Client: This site on a nucleotidase from Eubacteriales mixes acidic groups with aromatic and greasy patches. How can a minibinder cover the patches without stranding the charges?

The target sequence: MRIGIDLDGTIADNLELLVQTMNHYCSKDLCGEEIYQYNLCEVYNIKEEQFIQLMEEKEEEIIIKSPIISFASESIHKLVLEGWEVHIITARSPRYQGATEKWLQEKEIPFTGLHLLDSHNKLEICQQLGVKLMVEDNIHNAYQLNGGGIPIILFDAPHNRHWPWQGIRCKSWQEIYSFVKNHRFCP

The starting binder, 65 residues long: RSYSFFFFFSSRDELIELAKNMVKSNGGPEELAEEFAQELRENPSTYSEIVELFSRIAERLARSR

Folding the sequences together gives this model.
């Protein structure tokens, strides 16, 4: 069976570094819980052009320095041990493939495939791979995939809490693993 | 380019497809999907207004169950 897993915000805990970067450049003092939406330009009151320029300069550093989300490595190892093929499906540009592979190795994240799409449109690759389940923190991606017939676990984050979601929401990798284990025993 | 992998702002066409997919995945009628698609086409929307629209979709779907 194949499981798709998002990288940023789901395995890689980027939020603190992203907030630190944005706070520094925007002269703000927000915390991660104050990031109530993905549109950081509205949160920080800056233009999209400024945000894109800043990310071109800082994205790779954030990628390299991000900590792993607690218990992600252990939980993914258990999924692999139980026979899941793990496919990491990320909006990252292929230009970050080397940095991404190095980070995944350092954090001991096992995977069958790594897919850098340079796009938030993940439906086609999920369908081509035949993934039975996708783990995502981005509510827009969750709606897209769920509407395309892909079962979703939404990984809880401040920016997805005010959007309606009737499906599965998990607050930890332990909850993700527990759900996947119980679902596997139900079909 | 208006894209970073940490953030993106969906185009109006993408938001329309998202709304239709949300209705479809919850067993809603095509007429409801088209109603919200038309609302998105005709109205300029801030991010907050888009979130509110999706909340209205969810409420309509819950009441029809």
């Amino acid at each position: 069976m194949r499981i798709g897993i998002d990288l940023d915000g789901t395995i890689a805990d980027n939020l603190e570094l992203l907030v630190q970067t944005m706070n520094h450049y925007c002269s703000k003092d927000l915390c991660g819980e104050e990031i109530y939406q993905y549109n950081l330009c509205e949160v920080y009151n800056i233009k999209e052009e400024q945000f894109i320029q800043l990310m071109e300069e800082k994205e790779e550093e954030i990628i390299i320095k991000s900590p792993i989300i607690s218990f992600a490595s252990e939980s993914i190892h258990k999924l692999v041990l139980e026979g899941w093929e793990v496919h990491i499906i990320t909006a990252r540009s292929p230009r970050y493939q080397g940095a991404t592979e190095k980070w995944l190795q350092e954090k001991e994240i096992p995977f069958t495939g790594l897919h850098l799409l340079d796009s938030h449109n993940k439906l086609e690759i999920c369908q081509q791979l035949g993934v039975k389940l996708m783990v995502e923190d981005n509510i827009h991606n969750a709606y897209q995939l769920n509407g395309g017939g892909i079962p979703i676990i939404l990984f809880d984050a401040p920016h997805n809490r005010h959007w309606p979601w009737q499906g599965i929401r998990c607050k930890s990798w332990q909850e993700i693993y527990s759900f996947v284990k119980n679902h596997r025993f139900c079909p | 380019r208006s894209y970073s992998f940490f953030f993106f702002f969906s185009s109006r066409d993408e938001l329309i497809e998202l709304a239709k997919n949300m209705v479809k995945s919850n067993g809603g009628p095509e007429e409801l999907a088209e109603e919200f698609a038309q609302e998105l086409r005709e109205n300029p929307s801030t991010y907050s207004e888009i979130v509110e629209l999706f909340s209205r979709i969810a409420e309509r779907l819950a009441r029809s169950r």

Consultant: Every structure and outcome here is a computed prediction, not a laboratory measurement. The binder's opening loop inserts Phe5 among target Asp8, Glu59, Ile63 and Arg92, followed by more phenylalanines. Its first and third helices cover target Tyr143, Trp163 and Pro164. We compare each candidate with the incumbent, the best design so far.

Client: Is Phe8Ile/Asn21Asp/Phe54Asn worse at binding than the incumbent?

Consultant: Yes, it is predicted to be far worse, with no reliable placement. Loop Phe8 lay against target His120 and His140, and helical Phe54 against Tyr143, Trp163 and Pro164. Small, polar asparagine probably covers those rings poorly, though no replacement is isolated.

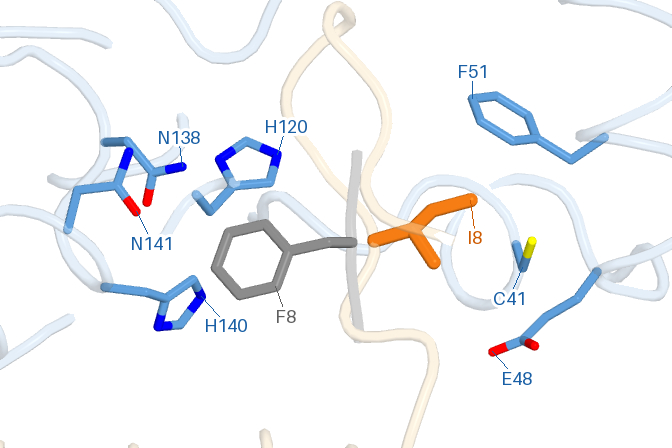
Phe8Ile near target His120 and His140, with the old side chain gray, the new one orange and target residues blue. Only one of the repeated predictions is pictured each time, with dashes for its possible hydrogen bonds; the text counts only contacts that most of the models share.

Client: Does Phe8Leu/Ser10Asp hold on more tightly?

Consultant: Seemingly not; its modelled grip stays similar. Both positions lose steady contact, including Ser10's hydrogen bond to target His140. The binder shifts and its Ser4 bonds to target Asp8, perhaps compensating.

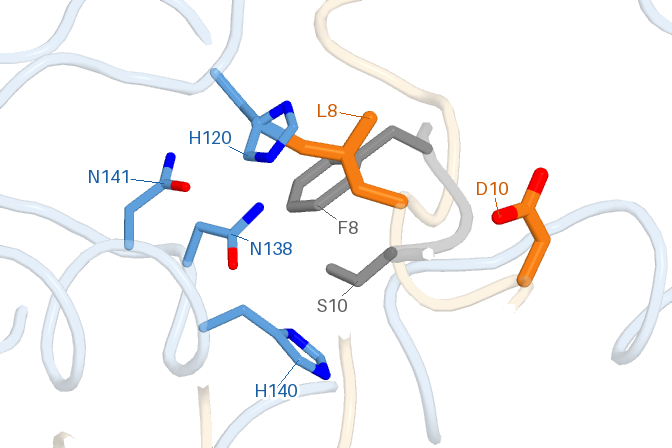
Phe8Leu/Ser10Asp near target His120 and His140.

Client: Rate Ser4Asn/Phe8Glu: helps, hurts, or neutral?

Consultant: Neutral, in the prediction. Asn4 lacks serine's hydrogen bond to target Glu59, while Glu8 forms one with His140. Position 8 apparently tolerates a polar group.

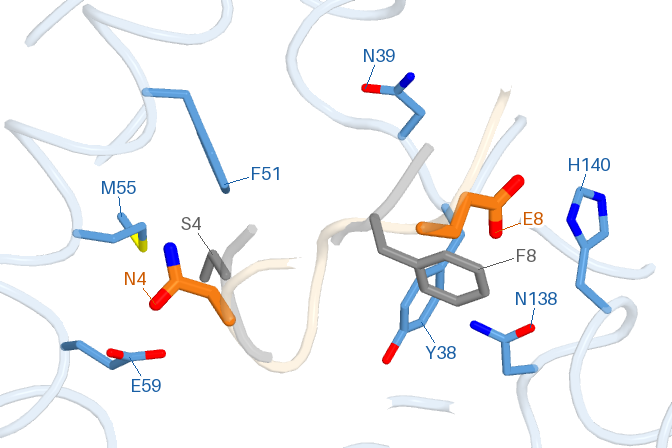
Ser4Asn/Phe8Glu with target Met55, Glu59 and His140.

Client: Is Tyr3Phe/Phe6Lys/Phe7Met a weaker binder?

Consultant: No, it is predicted to be equivalent. Lys6 abandons phenylalanine's pocket around target Leu18, Met55 and Ile62, and Met7 retains only Phe51. The pose moves, bringing binder Phe3 onto Met55 and Phe5 onto Ile62, so neighbouring rings may fill in.

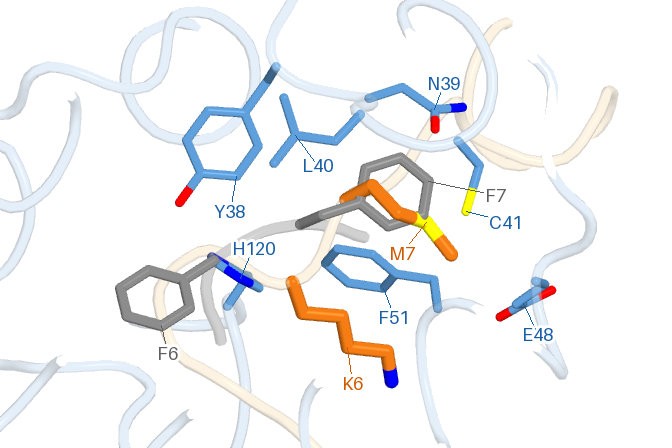
Phe6Lys/Phe7Met near target Tyr38, Phe51 and His120.

Client: Does Arg1Lys/Tyr47Ile grip more tightly?

Consultant: Seemingly not; its predicted grip loosens and its placement becomes uncertain. Arg1 only grazed the target, whereas Tyr47, in the third helix, touched target Gln37 and hydrogen-bonded to Trp163. Losing that ring is the likelier cause.

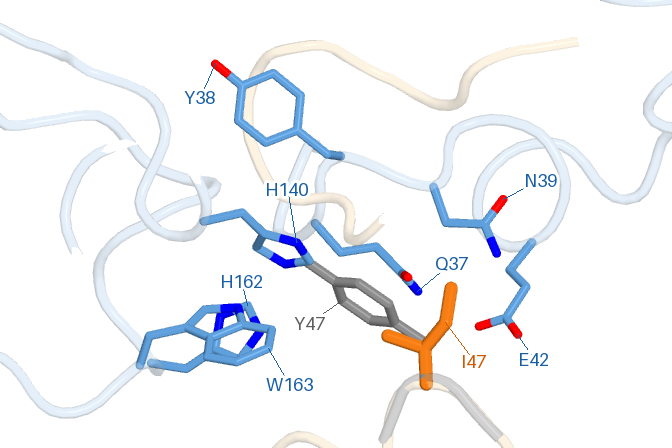
Tyr47Ile, overlaid on the earlier pose, near target Gln37 and Trp163.

Client: How would you rate Asn21Asp/Val51Ile?

Consultant: Computed as neutral. Asp21, in the first helix, settles closer to target Tyr143 and Gln144, while Ile51 meets His162 and Trp163 just as valine did. The starting design remains the incumbent.

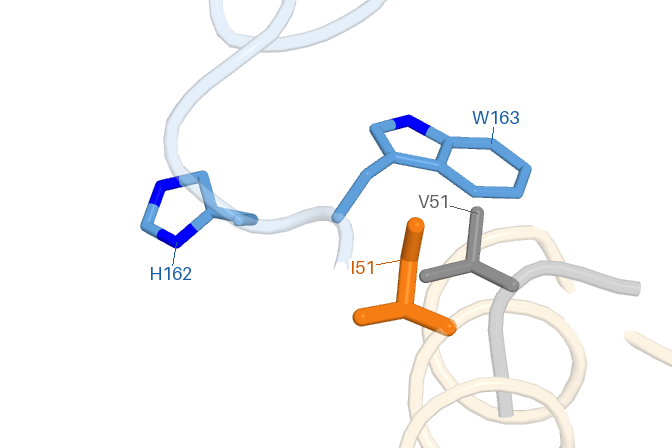
Val51Ile beside target His162 and Trp163.

Client: Does Ser2His/Leu18His bind worse than the incumbent?

Consultant: No, it is predicted to be far better, and becomes the incumbent. Ser2 hardly reached the target; His2 hydrogen-bonds to its Glu59 and Arg95. His18, in the first helix, keeps leucine's contacts with Tyr143 and Gln144 but leaves His140, which now bonds to binder Ser10's backbone. Histidine offers both a ring and polar nitrogens, plausibly suiting these mixed surfaces, but the credit cannot be divided.

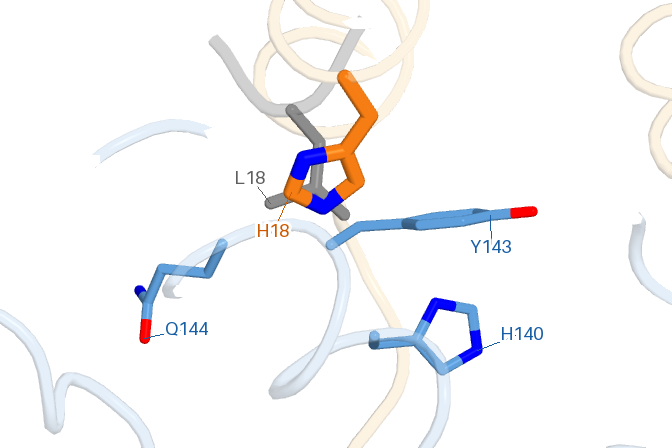
Leu18His beside target His140, Tyr143 and Gln144.

Client: Does Phe6Trp/Phe7Met/His18Ala hold on more firmly?

Consultant: Seemingly not; the modelled hold weakens. Trp6 bonds to target Asn14 but leaves Met55 and Ile62, and Met7 loses Cys41 and Glu48. Ala18 scarcely reaches Tyr143, so lost coverage may outweigh the new bonding.

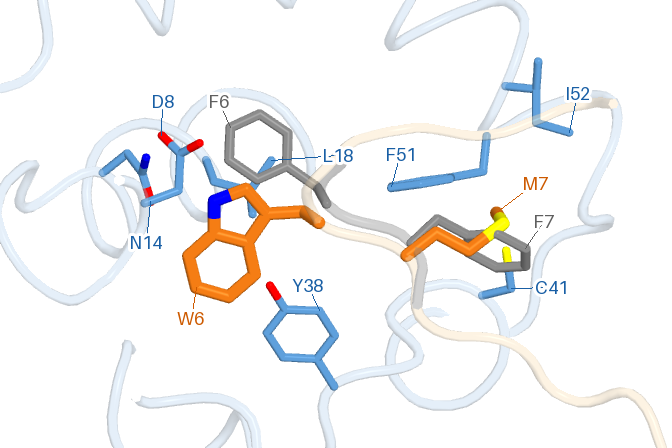
Phe6Trp/Phe7Met among target Asn14, Leu18, Tyr38 and Phe51.

Client: Does Phe8Ile/Leu15Met help, hurt, or neither?

Consultant: It hurts, by the prediction. Ile8 trades target His120, His140 and Asn141 for Glu48, and Met15 loses leucine's contact with Trp163. The binder shifts, and new salt bridges from its Arg1 apparently fail to compensate.

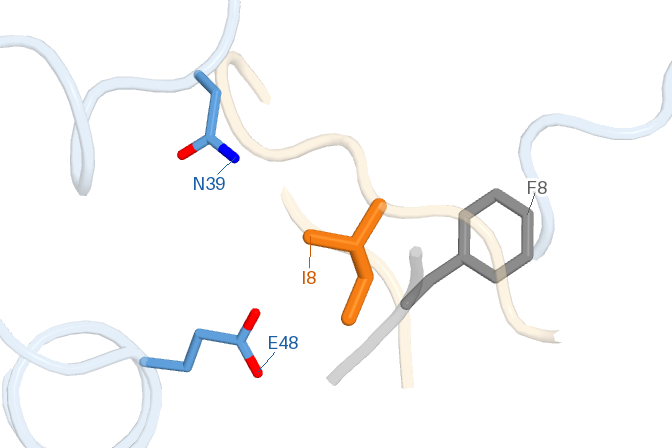
Phe8Ile near target Asn39 and Glu48, with the old binder overlaid on the new pose.

Client: Is Ser4Ala/Asn26Asp/Tyr47Met worse at binding?

Consultant: Yes, far worse, as modelled. Ala4 has no hydroxyl for target Glu59. Met47 still touches Gln37 and Trp163 but loses tyrosine's hydrogen bonds to Trp163 and the Tyr36 backbone. Position 26 stays peripheral, making the other replacements likelier causes.

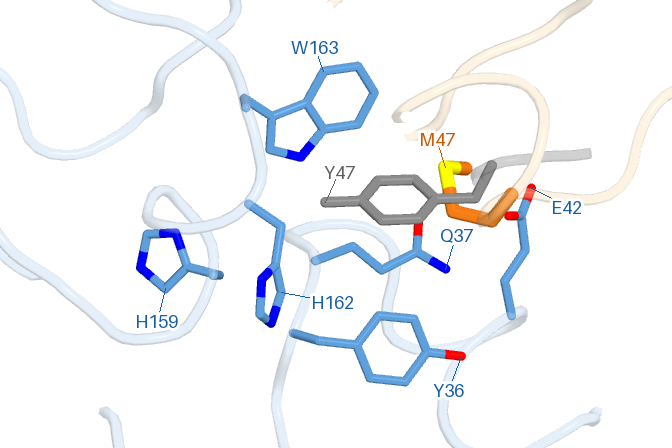
Tyr47Met near target Tyr36, Gln37 and Trp163.

Client: Is the hold tighter with Ser10Met/Tyr47Phe?

Consultant: Seemingly not; it is predicted to loosen greatly. Met10 touches target His140 without serine's hydrogen bonding. Phe47 keeps the ring against Tyr36, Gln37 and Trp163 but lacks the bonding hydroxyl. Either loss could matter.

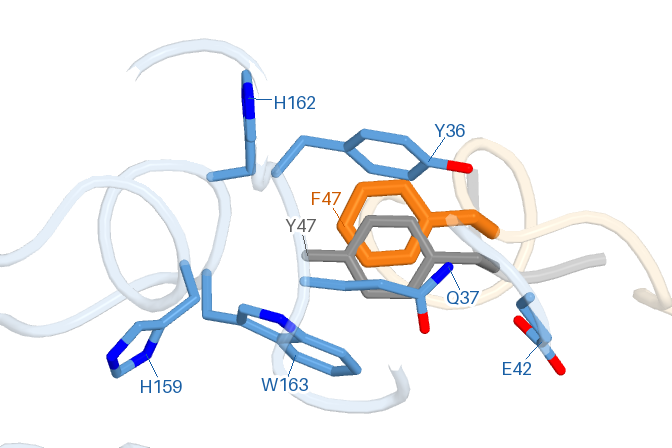
Tyr47Phe beside target Tyr36, Gln37 and Trp163.

Client: Rate Phe5Trp/Phe54Leu.

Consultant: It hurts badly in the prediction. Trp5 leaves the pocket at target Glu59, Ile63 and Arg92 for Asn14, Tyr38 and Leu40 as the pose shifts, perhaps because it is too bulky. Leu54 keeps Trp163 but no longer reaches Tyr143 or Pro164.

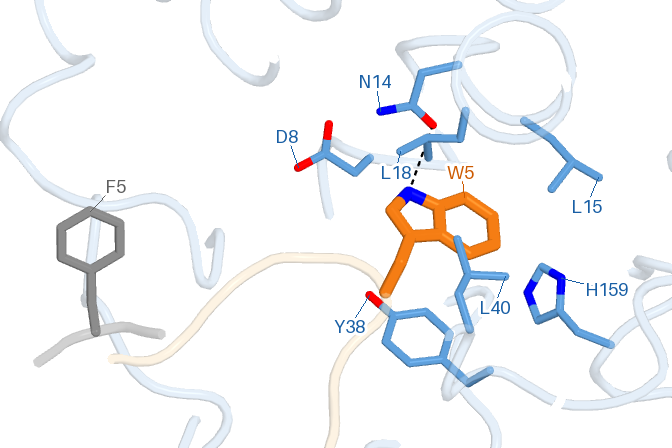
Phe5Trp near target Asn14, Tyr38 and Leu40, with the old binder overlaid on the new pose.

Client: Is Met22Phe/Tyr47Phe/Val51Ile worse than the incumbent?

Consultant: No, it is predicted to be better, and all three replacements carry forward. Phe22, in the first helix, adds target Pro164 to methionine's Tyr143 contact. Phe47 gives up its hydrogen bonds but gains His162, and Ile51 keeps valine's partners. Binder His18 now bonds to target His140. Fuller coverage of these rings may explain the gain, and the hydroxyl at 47 looks dispensable in this setting.

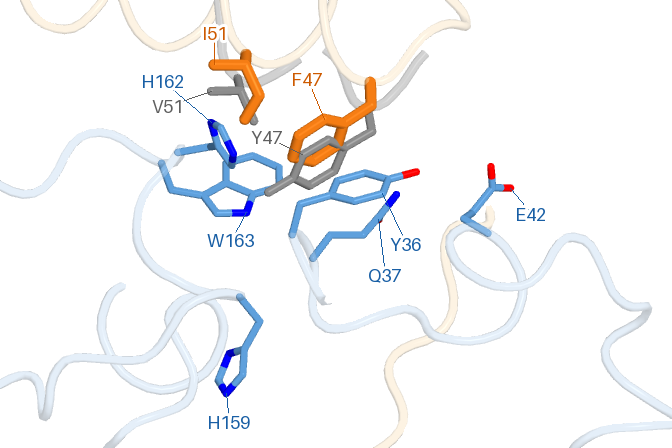
Tyr47Phe/Val51Ile against target Tyr36, His162 and Trp163.

Client: Does Ser10Gly/His18Trp/Ser25Ile cling more tightly?

Consultant: Seemingly not; its predicted grip is far looser, with no dependable pose. Ser10 hydrogen-bonded to target Asn39, His18 to His140, and Ser25 to Asn146. All those side chains are replaced, and tryptophan may also crowd the space beside target Tyr143.

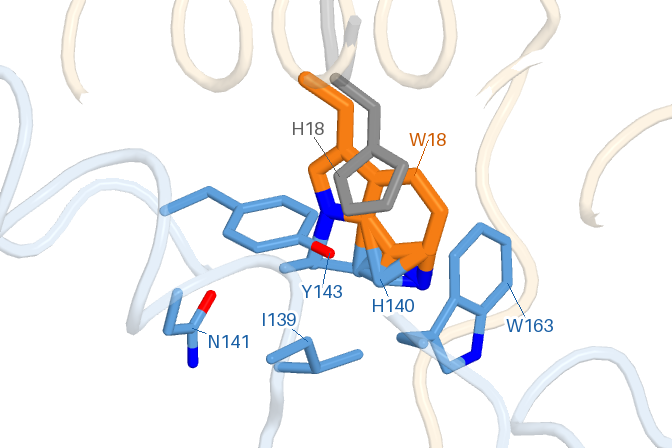
His18Trp near target His140, Tyr143 and Trp163.

Client: Where does Phe5Asp/Asn21Gln/Lys24Gln fall: helpful, harmful, or neutral?

Consultant: Very harmful, as computed. Asp5 loses the ring's contacts with target Ile63 and Arg92 and brings negative charge beside Asp6 and Asp8; repulsion probably contributes to the shifted pose. Gln21 keeps asparagine's partners, while Gln24 withdraws from target Gly147.

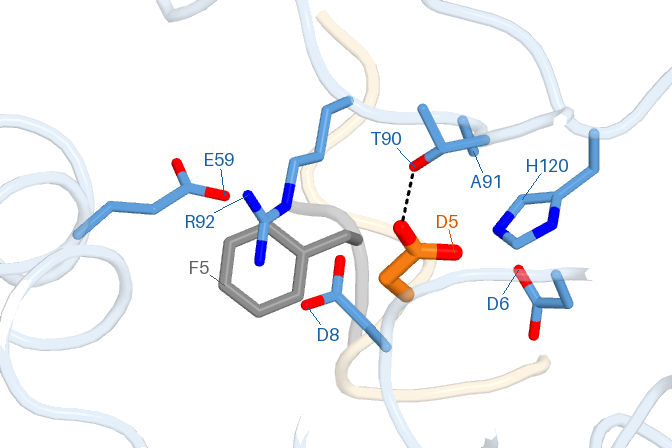
Phe5Asp near target Asp6, Asp8 and Arg92.

Client: Is Ser4Val/Phe47Leu/Ile51Val a poorer binder?

Consultant: Yes, it is predicted to be much poorer. Val4 reaches target Glu59 with a backbone bond instead of a hydroxyl, and binder Phe5 slips off Ile63 and Arg92. Leu47 loses target His162, while Val51 keeps its contacts. Both loop and helix may be less well seated.

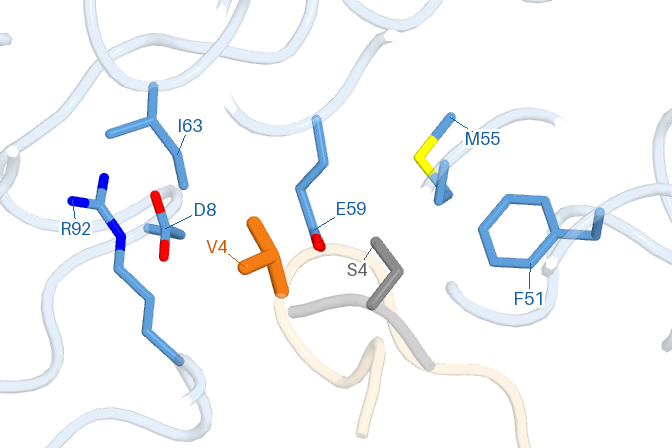
Ser4Val among target Asp8, Glu59 and Arg92.

Client: Does His18Leu/Asn21Asp hold the target more tightly?

Consultant: Seemingly not; the modelled grip slackens. Leu18 still meets target Tyr143 and Trp163 but loses Ile139 and the hydrogen bond to His140. Asp21 keeps the same partners and appeared in a neutral candidate earlier, which points toward the lost histidine.

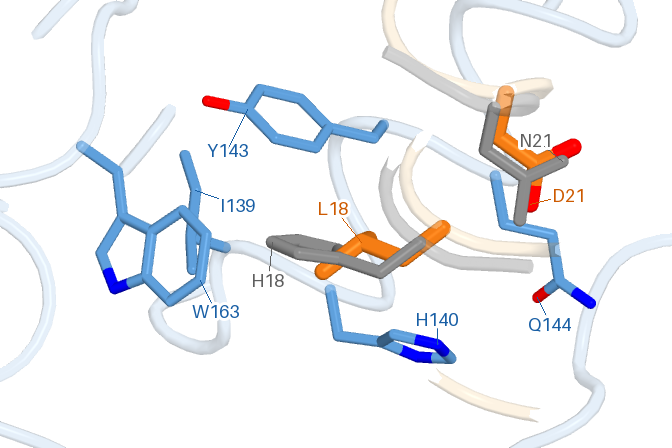
His18Leu/Asn21Asp near target His140, Tyr143 and Gln144.

Client: And your rating of Phe5Leu/Phe7Val/Asn21Gln?

Consultant: It is predicted to hurt. Leu5 stays in the pocket but loses target Asp8 and the backbone bond to Glu59. Val7 exchanges Cys41, Glu48, Phe51 and His120 for Tyr38, while Gln21 changes little. The smaller side chains probably underfill their sites.

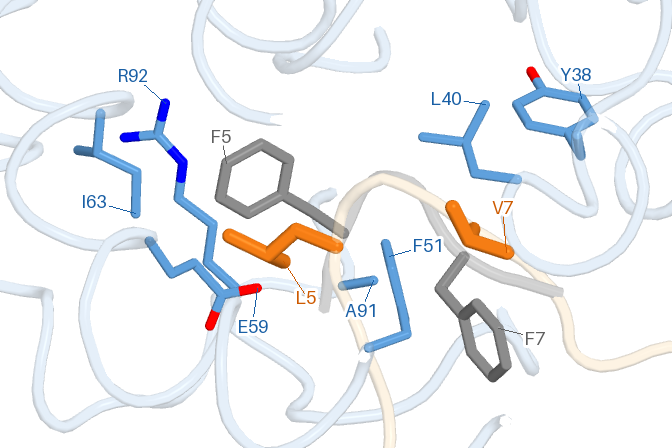
Phe5Leu/Phe7Val near target Tyr38, Phe51, Glu59 and Ile63.

Client: Which design is best overall?

Consultant: The one carrying Ser2His/Leu18His/Met22Phe/Tyr47Phe/Val51Ile. Its interface is confidently modelled, and it is predicted to bind far better than the start.

Its sequence: RHYSFFFFFSSRDELIEHAKNFVKSNGGPEELAEEFAQELRENPSTFSEIIELFSRIAERLARSR

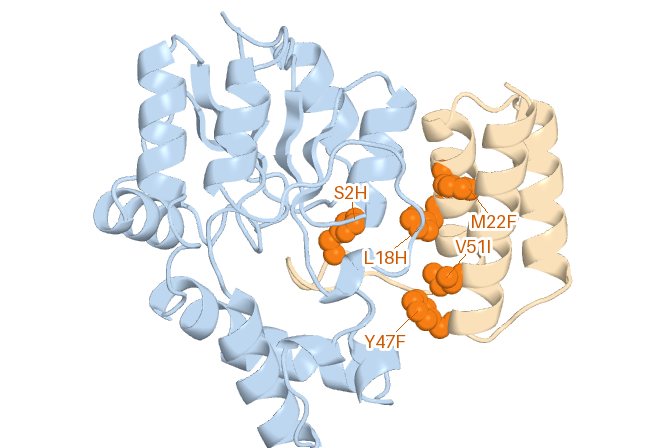
The whole final complex, with the target pale blue, the binder pale orange and side chains that differ from the start as orange spheres.

Client: So what does this target want?

Consultant: In the binder's loop, the predictions favor phenylalanine at 5, between target Ile63 and Arg92, with serine at 4 bonding to Glu59 and Phe7 covering Phe51. Positions 6 and 8 are sometimes forgiving. His2 arrives with the large gain but has no steady contact in the final model, so its role is uncertain.

On the helices, they favor histidine at 18, bonding to target His140, and aromatic rings at 22, 47 and 54 around target Tyr143, His162, Trp163 and Pro164, supported by a branched hydrophobic residue at 51. They disfavor an acid or tryptophan at 5, non-aromatic side chains at 47 or 54, and removing several hydrogen-bonding groups at once. Since the replacements come in groups, these preferences remain inferences.